Questions and answers on a designed minibinder for a bacterial metallophosphoesterase

The target is a metallophosphoesterase from the Terrabacteria group, possibly one domain of a longer protein. Enzymes of this family use bound metal ions to cleave phosphate esters. Every structure and every verdict on binding below comes from computed predictions, not from measurement.

The target's sequence: MIYYISDTHFNDQKIFDKCKRPFESLDEMKETIIKKWNNKVKDTDIVYVLGDIGKDDDPSTIDIFKKLKGHKHLIVGNHDHDMIDAIKKSNVFESIKFIDLIIDGDYKVCVCHYPLMDWMEFNRDELLVYGHIHNKTEKNGYAYKLMKDYYKNLKAYNAGVDVIDFEPRTLKELMKFKEVNKDEPYIN

The starting minibinder, 67 residues long: GRRSIFFRLLQFILSLFDMPGNEEVDKLAEKYANQLEKEAKNLSPEEFRERFVEIVNEMMEEALKLQ

Predicted starting complex, target first:
Amino acid sequence: MIYYISDTHFNDQKIFDKCKRPFESLDEMKETIIKKWNNKVKDTDIVYVLGDIGKDDDPSTIDIFKKLKGHKHLIVGNHDHDMIDAIKKSNVFESIKFIDLIIDGDYKVCVCHYPLMDWMEFNRDELLVYGHIHNKTEKNGYAYKLMKDYYKNLKAYNAGVDVIDFEPRTLKELMKFKEVNKDEPYIN
Amino acid sequence: GRRSIFFRLLQFILSLFDMPGNEEVDKLAEKYANQLEKEAKNLSPEEFRERFVEIVNEMMEEALKLQ
Repeated sequence: MIYYISDTHFNDQKIFDKCKRPFESLDEMKETIIKKWNNKVKDTDIVYVLGDIGKDDDPSTIDIFKKLKGHKHLIVGNHDHDMIDAIKKSNVFESIKFIDLIIDGDYKVCVCHYPLMDWMEFNRDELLVYGHIHNKTEKNGYAYKLMKDYYKNLKAYNAGVDVIDFEPRTLKELMKFKEVNKDEPYIN
Repeated sequence: GRRSIFFRLLQFILSLFDMPGNEEVDKLAEKYANQLEKEAKNLSPEEFRERFVEIVNEMMEEALKLQ
């Protein structure tokens, strides 16, 4: 089974507050994600982690990922690169790439931290799974709204924890989240 | 054309990862964009997709070493 998850931002108080994450604390969020992940993901499963895994330059994030089940692959986000050497040395991730092309059942899937626009126009039989833009935050709400409208009828799926309820999701589950959220009203 | 599209896309990708615009980073984008343009004429759409992903990952690894 292949799962996708993005933008955990472990121990990142700034993102926790900006996204209005629905927990009492950073520790409660962390414990909830670990529990949900390990209840769902088996040791033989594969997880594509689409970046922004923790607070900038905070190696305790690596210790958290050591507790998470499955064969993990990192797709680097904009907050991960300062830790890239430490992440590589830890061997927590079986691969570390900035973008990748994978096979998930009958689907060809491009995985990237960023919501790519021009990428989708090169290959009409390929799906995109992305993160980065989170949800409806006060400062980032325009990007979320713009990309939601742009991708409405395209094969692009948001795997950010703020959209997928803080747990790894299969491709079919990502499609379901997109369908449920398709007609969500504008809010700030 | 396609050359300008690739150069702009690779520059955009570099900017997303907080690679500050300097001459060396911009030269990397130009180098890899030129390589893609040369190769694209001889590749199927599927081969091009795979090659583009390889080039992006190579460029980004090289860019990290410039910091």

How does the starting design sit? Two of its helices meet the target. On helix 1, L16 and F17 lie against the target's Y114, and F17 also reaches V76, G77 and F98. On helix 3, R49 forms a salt bridge with the target's E126 and touches L101, W119 and F122. Further along, V53 and V56 rest on I99, N57 hydrogen-bonds through its side chain to the backbone of F98 and I99, and L64 covers I84 and F98. Helix 2 stays away from the target. The modelled site is therefore mostly greasy and aromatic, with acidic residues at one edge.

What is the binding outcome of a candidate with two helix 3 mutations, F to L at position 48 and R to K at position 49?

Prediction: an improvement, so both mutations are carried forward. F48 touches the target's F122, while L48 has no steady contact. K49 keeps the salt bridge with E126 and the contact with F122 but gives up L101 and W119. V53 gains D100. Lysine's positive charge plausibly preserves the link to E126, but the contacts don't explain the gain, and the two mutations are not separated.

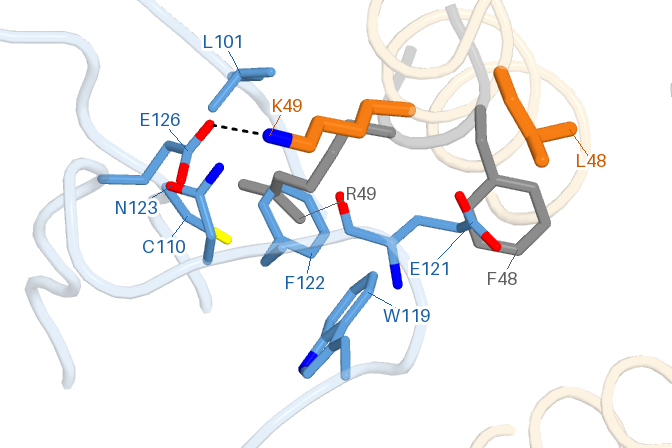
Close-up of R to K at position 49 and F to L at position 48, with the old side chains gray, the new ones orange and target residues including W119, F122 and E126 blue. Only one of the repeated predictions is pictured each time, with dashes for its possible hydrogen bonds; some don't hold up in repeat predictions, and the text doesn't count them.

For the candidate with D to G at position 18, K to R at position 49 and V to T at position 56, which way does binding to the target move?

Prediction: downward; binding deteriorates, and the current lead stays. R49 keeps the salt bridge with the target's E126 and adds L101 and M120, so that position loses little on paper. G18, in a loop, touches nothing, as D18 did. T56 still rests on I99, but threonine is more polar than valine, which may suit this greasy spot less. Which mutation does the harm is not isolated.

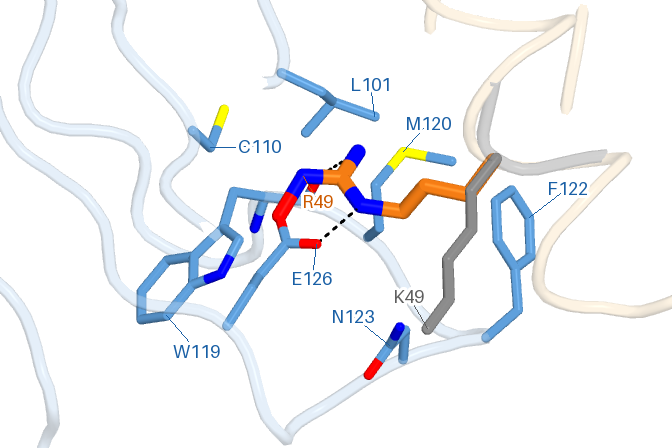
Close-up of K to R at position 49, with target residues including L101, M120, F122 and E126.

Is the candidate with R to Y at position 8 better than, worse than or the same as the current lead for binding the target?

Prediction: worse, so R8 stays. This helix 1 residue has no steady contact with the target before or after, so the contacts leave the drop unexplained. The mutation does remove a positive charge, which may matter near an acidic target edge.

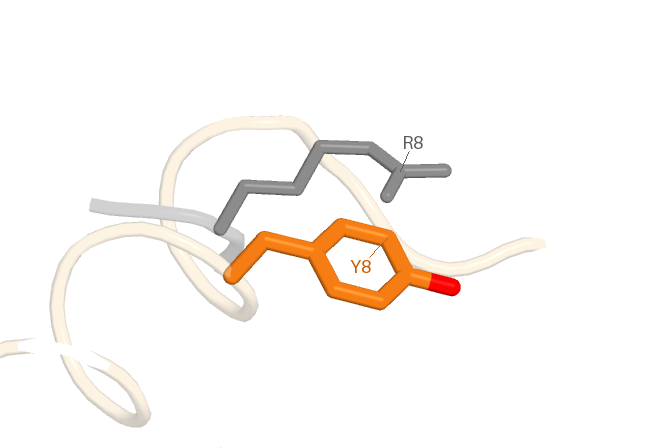
Close-up of R to Y at position 8, where no target residue is close enough to be drawn.

Is it true, as a colleague thinks, that the candidate with F to L at position 17, V to I at position 53 and L to A at position 64 binds the target more poorly than the current lead?

Prediction: yes, the colleague is right, and the drop is large. The lead is unchanged. In it, F17 covers the target's V76, G77, F98 and Y114, V53 touches I99 and D100, and L64 covers I84 and F98. The model cannot place the three replacements reliably, so their contacts can't be read. Losing bulk at 17 and 64 probably weakens the greasy contact, though no single mutation can be blamed.

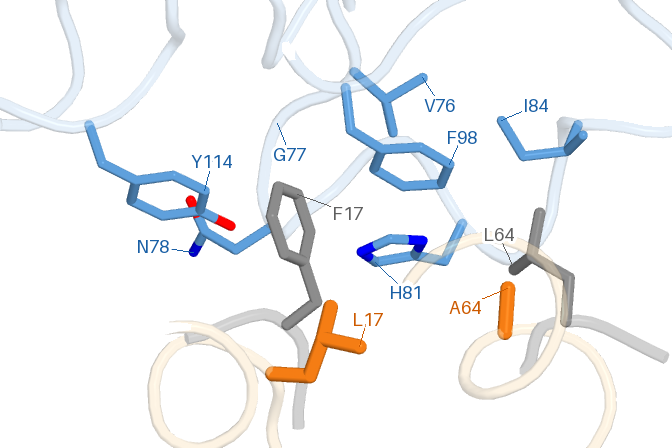
Close-up of F to L at position 17 and L to A at position 64, with target residues including V76, H81, I84, F98 and Y114.

Could you say whether L to A at position 16 is a favourable change for binding the target?

Prediction: neutral, neither favourable nor harmful, and the current lead keeps L16. Both residues touch the target's Y114 and hydrogen-bond to it through the binder's own backbone. That bond doesn't depend on the side chain, which may be why the smaller alanine costs nothing here. F52 gains F122 and L64 gains H81, with no clear benefit.

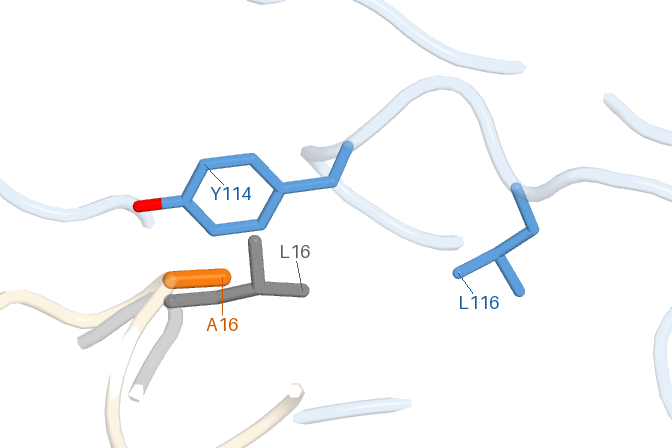
Close-up of L to A at position 16, with target residues Y114 and L116.

What is the binding outcome of pairing S to R at position 4 with K to R at position 49?

Prediction: no meaningful shift, so neither mutation is adopted. R4 finds no steady partner on the target, and nor did S4. R49 holds the salt bridge with E126 and exchanges F122 for L101 and E121. Both lysine and arginine are positively charged, which probably explains why either serves beside E126.

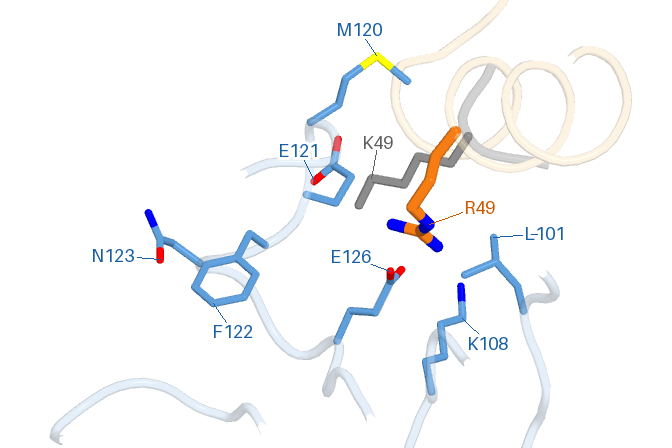
Close-up of K to R at position 49, with target residues including L101, E121, F122 and E126.

For the candidate with K to R at position 49, F to E at position 52 and Q to R at position 67, is there any change in binding, and in which direction?

Prediction: upward; binding improves, and all three mutations join the current lead. R49 keeps its salt bridge with the target's E126 but loses F122. F52 rests on W119, whereas E52 has no steady contact. At the binder's far end, Q67 has only a marginal contact with H81, and R67 hydrogen-bonds to it. That new bond may help, but the mutations are not tested apart.

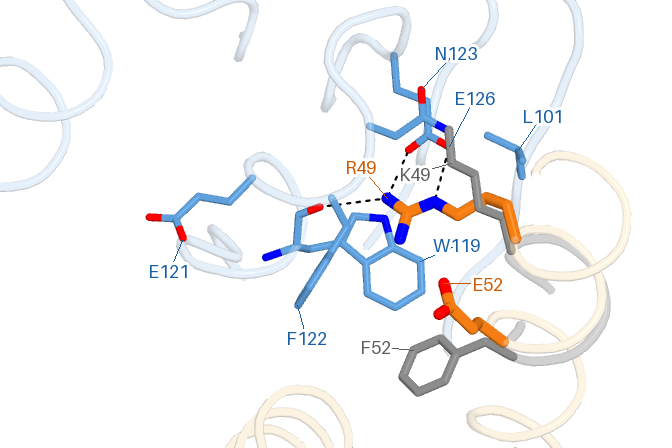
Close-up of K to R at position 49 and F to E at position 52, with target residues including W119, E121, F122 and E126.

Is V to Y at position 56 better, worse or the same for binding, set against the current lead?

Prediction: worse, and V56 is kept. Y56 touches F98 as well as the I99 that V56 already covers, and R8 gains a salt bridge with the target's D118. R49, however, loses its packing against E126. More contact does not bring better predicted binding here; tyrosine is probably too large for a place that valine fills.

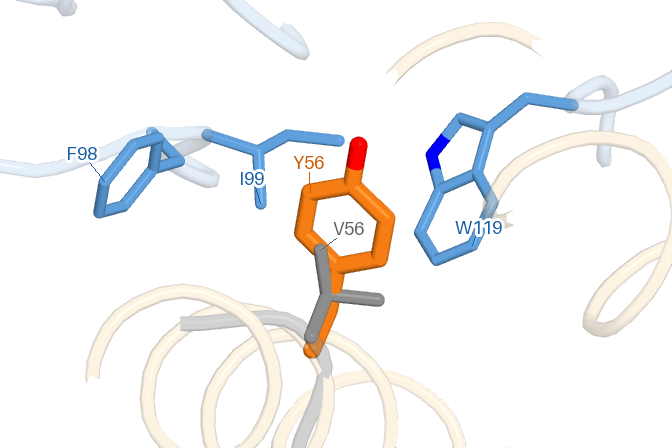
Close-up of V to Y at position 56, with target residues F98, I99 and W119.

A colleague believes that the candidate with L to K at position 9 and F to I at position 17 binds more weakly than the current lead. Is that so?

Prediction: no, binding is comparable, and the lead is left as it was. K9 still lies against the target's W119, perhaps through the greasy part of its long chain. I17 keeps H81 but loses F98 and Y114. I13 and V56 both gain W119, while R67 loses its hydrogen bond to H81. Gains and losses may offset each other.

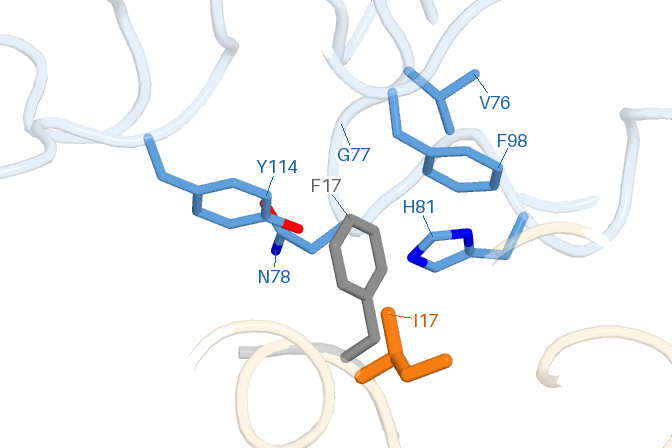
Close-up of F to I at position 17, with target residues including V76, H81, F98 and Y114.

Is L to A at position 16 a favourable change now that the current lead carries R49, E52 and R67?

Prediction: yes, strongly favourable, and A16 is carried forward. A16 still touches the target's Y114 and now hydrogen-bonds to it through its backbone. Elsewhere on helix 1, R2 forms a salt bridge with E121, I5 meets D118 and F12 meets Y114, while E46 loses its salt bridge with K108. The smaller side chain may let helix 1 settle better. Why the same mutation was neutral earlier is not clear from the contacts.

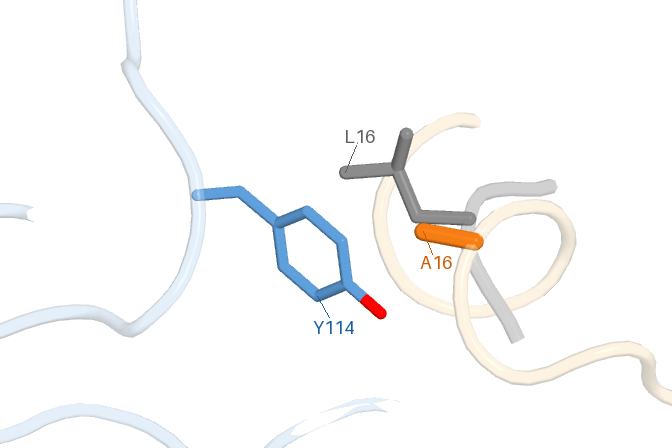
Close-up of L to A at position 16, with target residue Y114.

What happens to binding with L to Y at position 9 and S to D at position 15?

Prediction: a large reduction, so the current lead stands. L9 rests firmly on the target's L116 and W119; Y9 makes only marginal contact with I99, L116 and D118. The helix 1 contacts of R2, I5 and F12 also disappear. D15, like S15, touches nothing. The bulkier, more polar tyrosine probably fits poorly where leucine sat, but the pair leaves the blame shared.

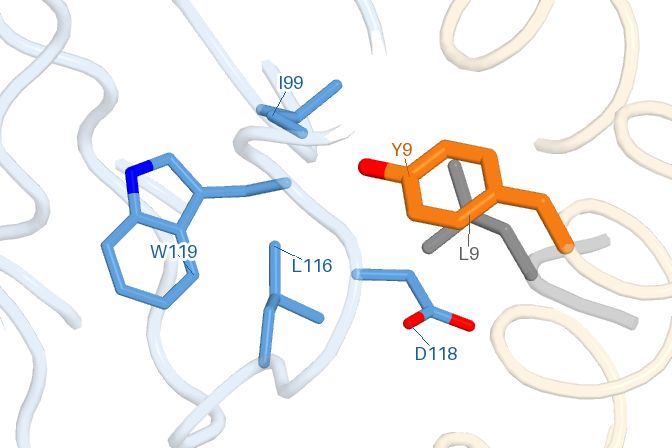
Close-up of L to Y at position 9, with target residues I99, L116, D118 and W119.

For the candidate with R to Y at position 8, F to L at position 12 and L to Y at position 64, in which direction does binding change?

Prediction: sharply downward, and none of the three is kept. The binder shifts on the target. R8 loses its salt bridge with D118, and Y8 lies on W119 instead. L12 keeps only a faint contact with L116, where F12 also covered Y114. Y64 trades I84 and F98 for H81. Losing a charge and an aromatic ring probably both hurt, but this candidate cannot divide the cost.

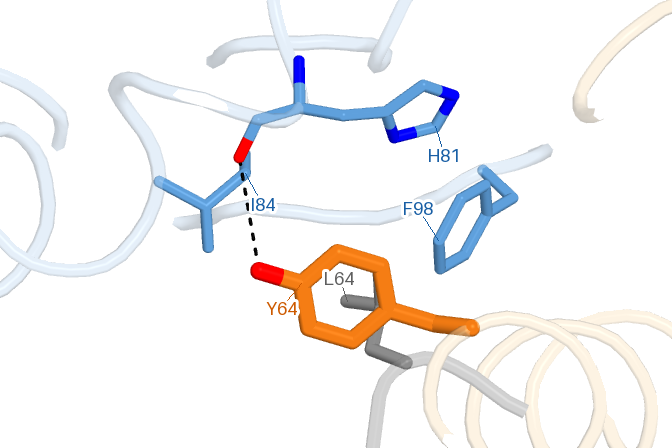
Close-up of L to Y at position 64, with target residues H81, I84 and F98.

With F12 left in place, is the candidate with only R to Y at position 8 and L to Y at position 64 better than, worse than or equal to the current lead?

Prediction: worse, though not by the large margin seen when F12 was also changed. The lead is retained. Y8 has no steady contact, so the salt bridge with the target's D118 is gone. Y64 holds F98, gains H81 and loses I84. The comparison suggests that F to L at position 12 adds harm of its own, consistent with its lost aromatic contact.

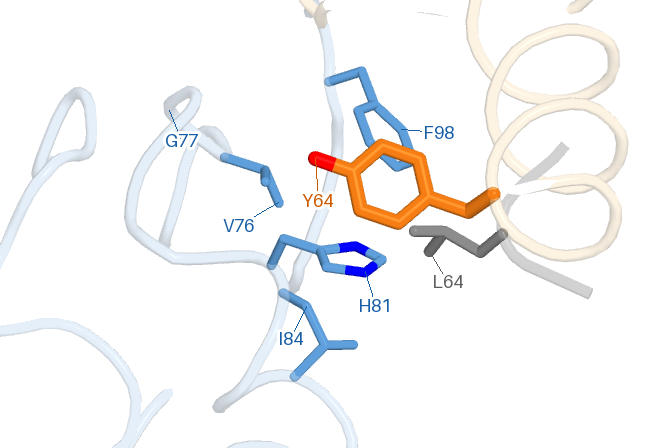
Close-up of L to Y at position 64, with target residues including V76, H81, I84 and F98.

Would a colleague be right to expect poorer binding than the current lead from D to F at position 26?

Prediction: yes, and by a large margin, so D26 stays. This helix 2 residue touches nothing on the target in either form, yet the whole binder shifts. R2 loses E121, I5 loses D118 and A16 loses its backbone bond to Y114. A large greasy residue in place of a charged one may disturb the binder itself, but the contacts can't confirm that.

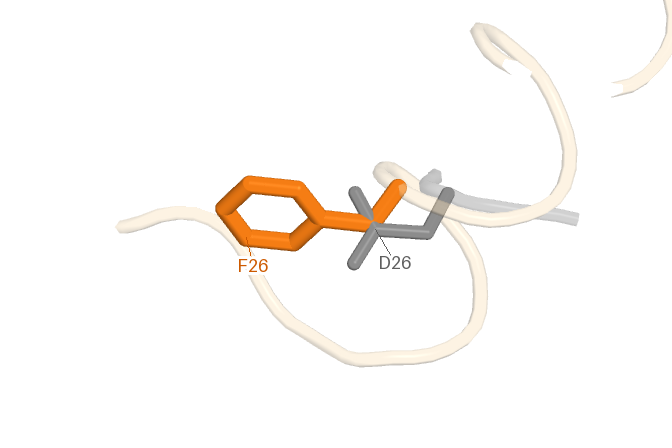
Close-up of D to F at position 26, where no target residue is close enough to be drawn.

Is S to D at position 15, tested alone, favourable for binding the target?

Prediction: no, unfavourable, and S15 is kept. Neither residue has a steady contact with the target, and no other contact change accounts for the drop. The added negative charge may be unwelcome on this helix, but that is only a guess.

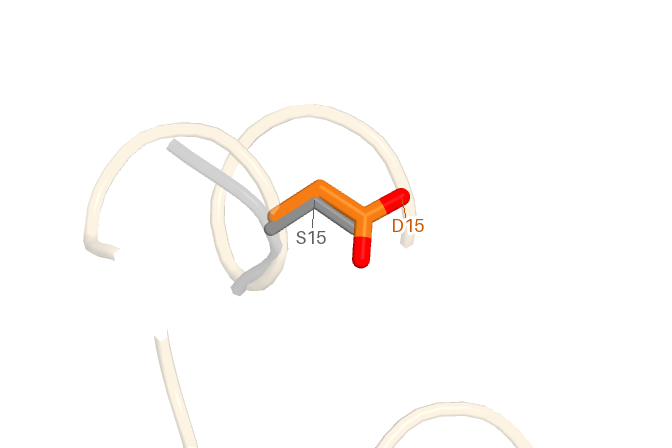
Close-up of S to D at position 15, where no target residue is close enough to be drawn.

What is the binding outcome of combining S to R at position 4, D to G at position 18 and E to K at position 37?

Prediction: a reduction, so the current lead is unchanged. R4 gains a salt bridge with the target's D118, but the binder shifts, and R2 loses E121, I5 loses D118 and A16 loses its backbone bond to Y114. G18 and K37 touch nothing. One new charged pair evidently doesn't make up for the rest, and the harmful mutation is not identified.

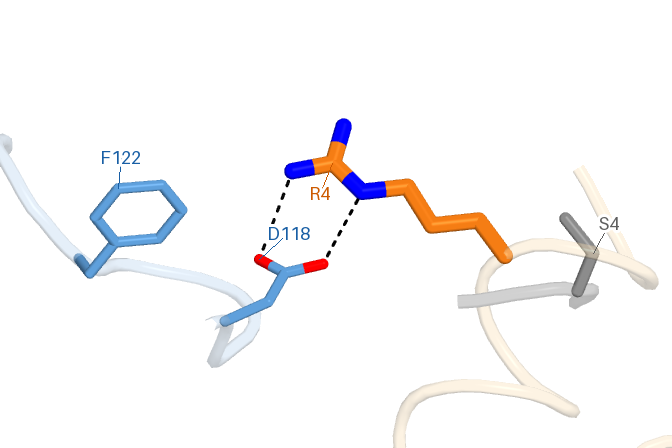
Close-up of S to R at position 4, with target residues D118 and F122.

For the candidate with R to Y at position 8, L to Y at position 9 and Q to R at position 35, does binding rise, fall or hold?

Prediction: it falls, and by a large margin; all three mutations are dropped. Y8 loses the salt bridge with the target's D118, and Y9 keeps L116 but loses W119. R2 also loses its salt bridge with E121. R35, on helix 2, touches nothing. Losing charge at 8 and a compact greasy contact at 9 probably both count, though they are not separated.

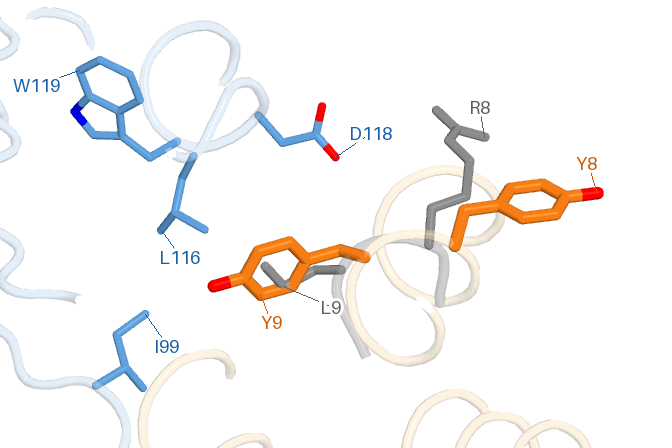
Close-up of L to Y at position 9 and R to Y at position 8, with target residues I99, L116, D118 and W119.

Which design is the best overall? It is the lead that took up A16, predicted to bind far better than the start. It differs from the start by A16, L48, E52 and R67; position 49 is arginine again.

The final sequence: GRRSIFFRLLQFILSAFDMPGNEEVDKLAEKYANQLEKEAKNLSPEELREREVEIVNEMMEEALKLR

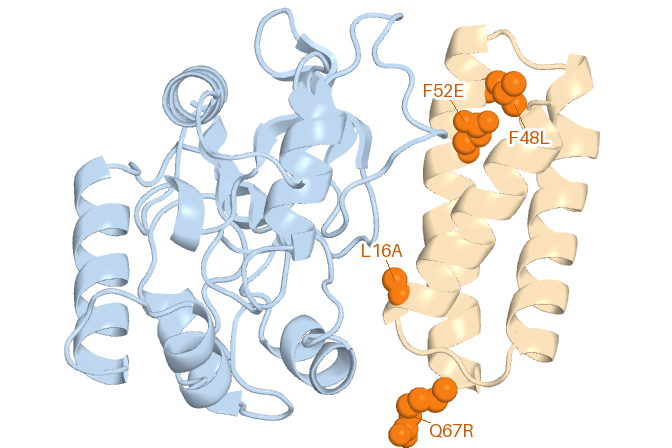
The whole final complex, with the target pale blue, the binder pale orange and the side chains that differ from the start shown as orange spheres.

What does this target want from a binder? The predictions favor a positive edge on helix 1, with R2 facing E121 and R8 facing D118; every candidate with Y8 falls. Beside them, they favor leucine at 9 and phenylalanine at 12 against L116 and its aromatic neighbours. Lysine at 9 is tolerated alongside I17, while Y9 appears only in candidates that fall far. Alanine suits position 16, though its large benefit appears only in the later lead. F17 makes broad contacts, yet isoleucine is tolerated there in that same pair.

On helix 3, a positive residue at 49 suits E126, and arginine in the final model also reaches E121. E52 arrives with a gain it shares with two other mutations, and in the final model it hydrogen-bonds to W119. Valine is favored at 56, where tyrosine alone is worse and threonine appears in a losing group. L64 covers I84 and F98, and its replacements appear only in losing groups. N57 and M60, never varied, hold the K97 to I99 stretch.

The predictions advise against aspartate at 15 and phenylalanine at 26, even though neither position touches the target. Glycine at 18 deserves caution, since both candidates carrying it lose, but never on its own.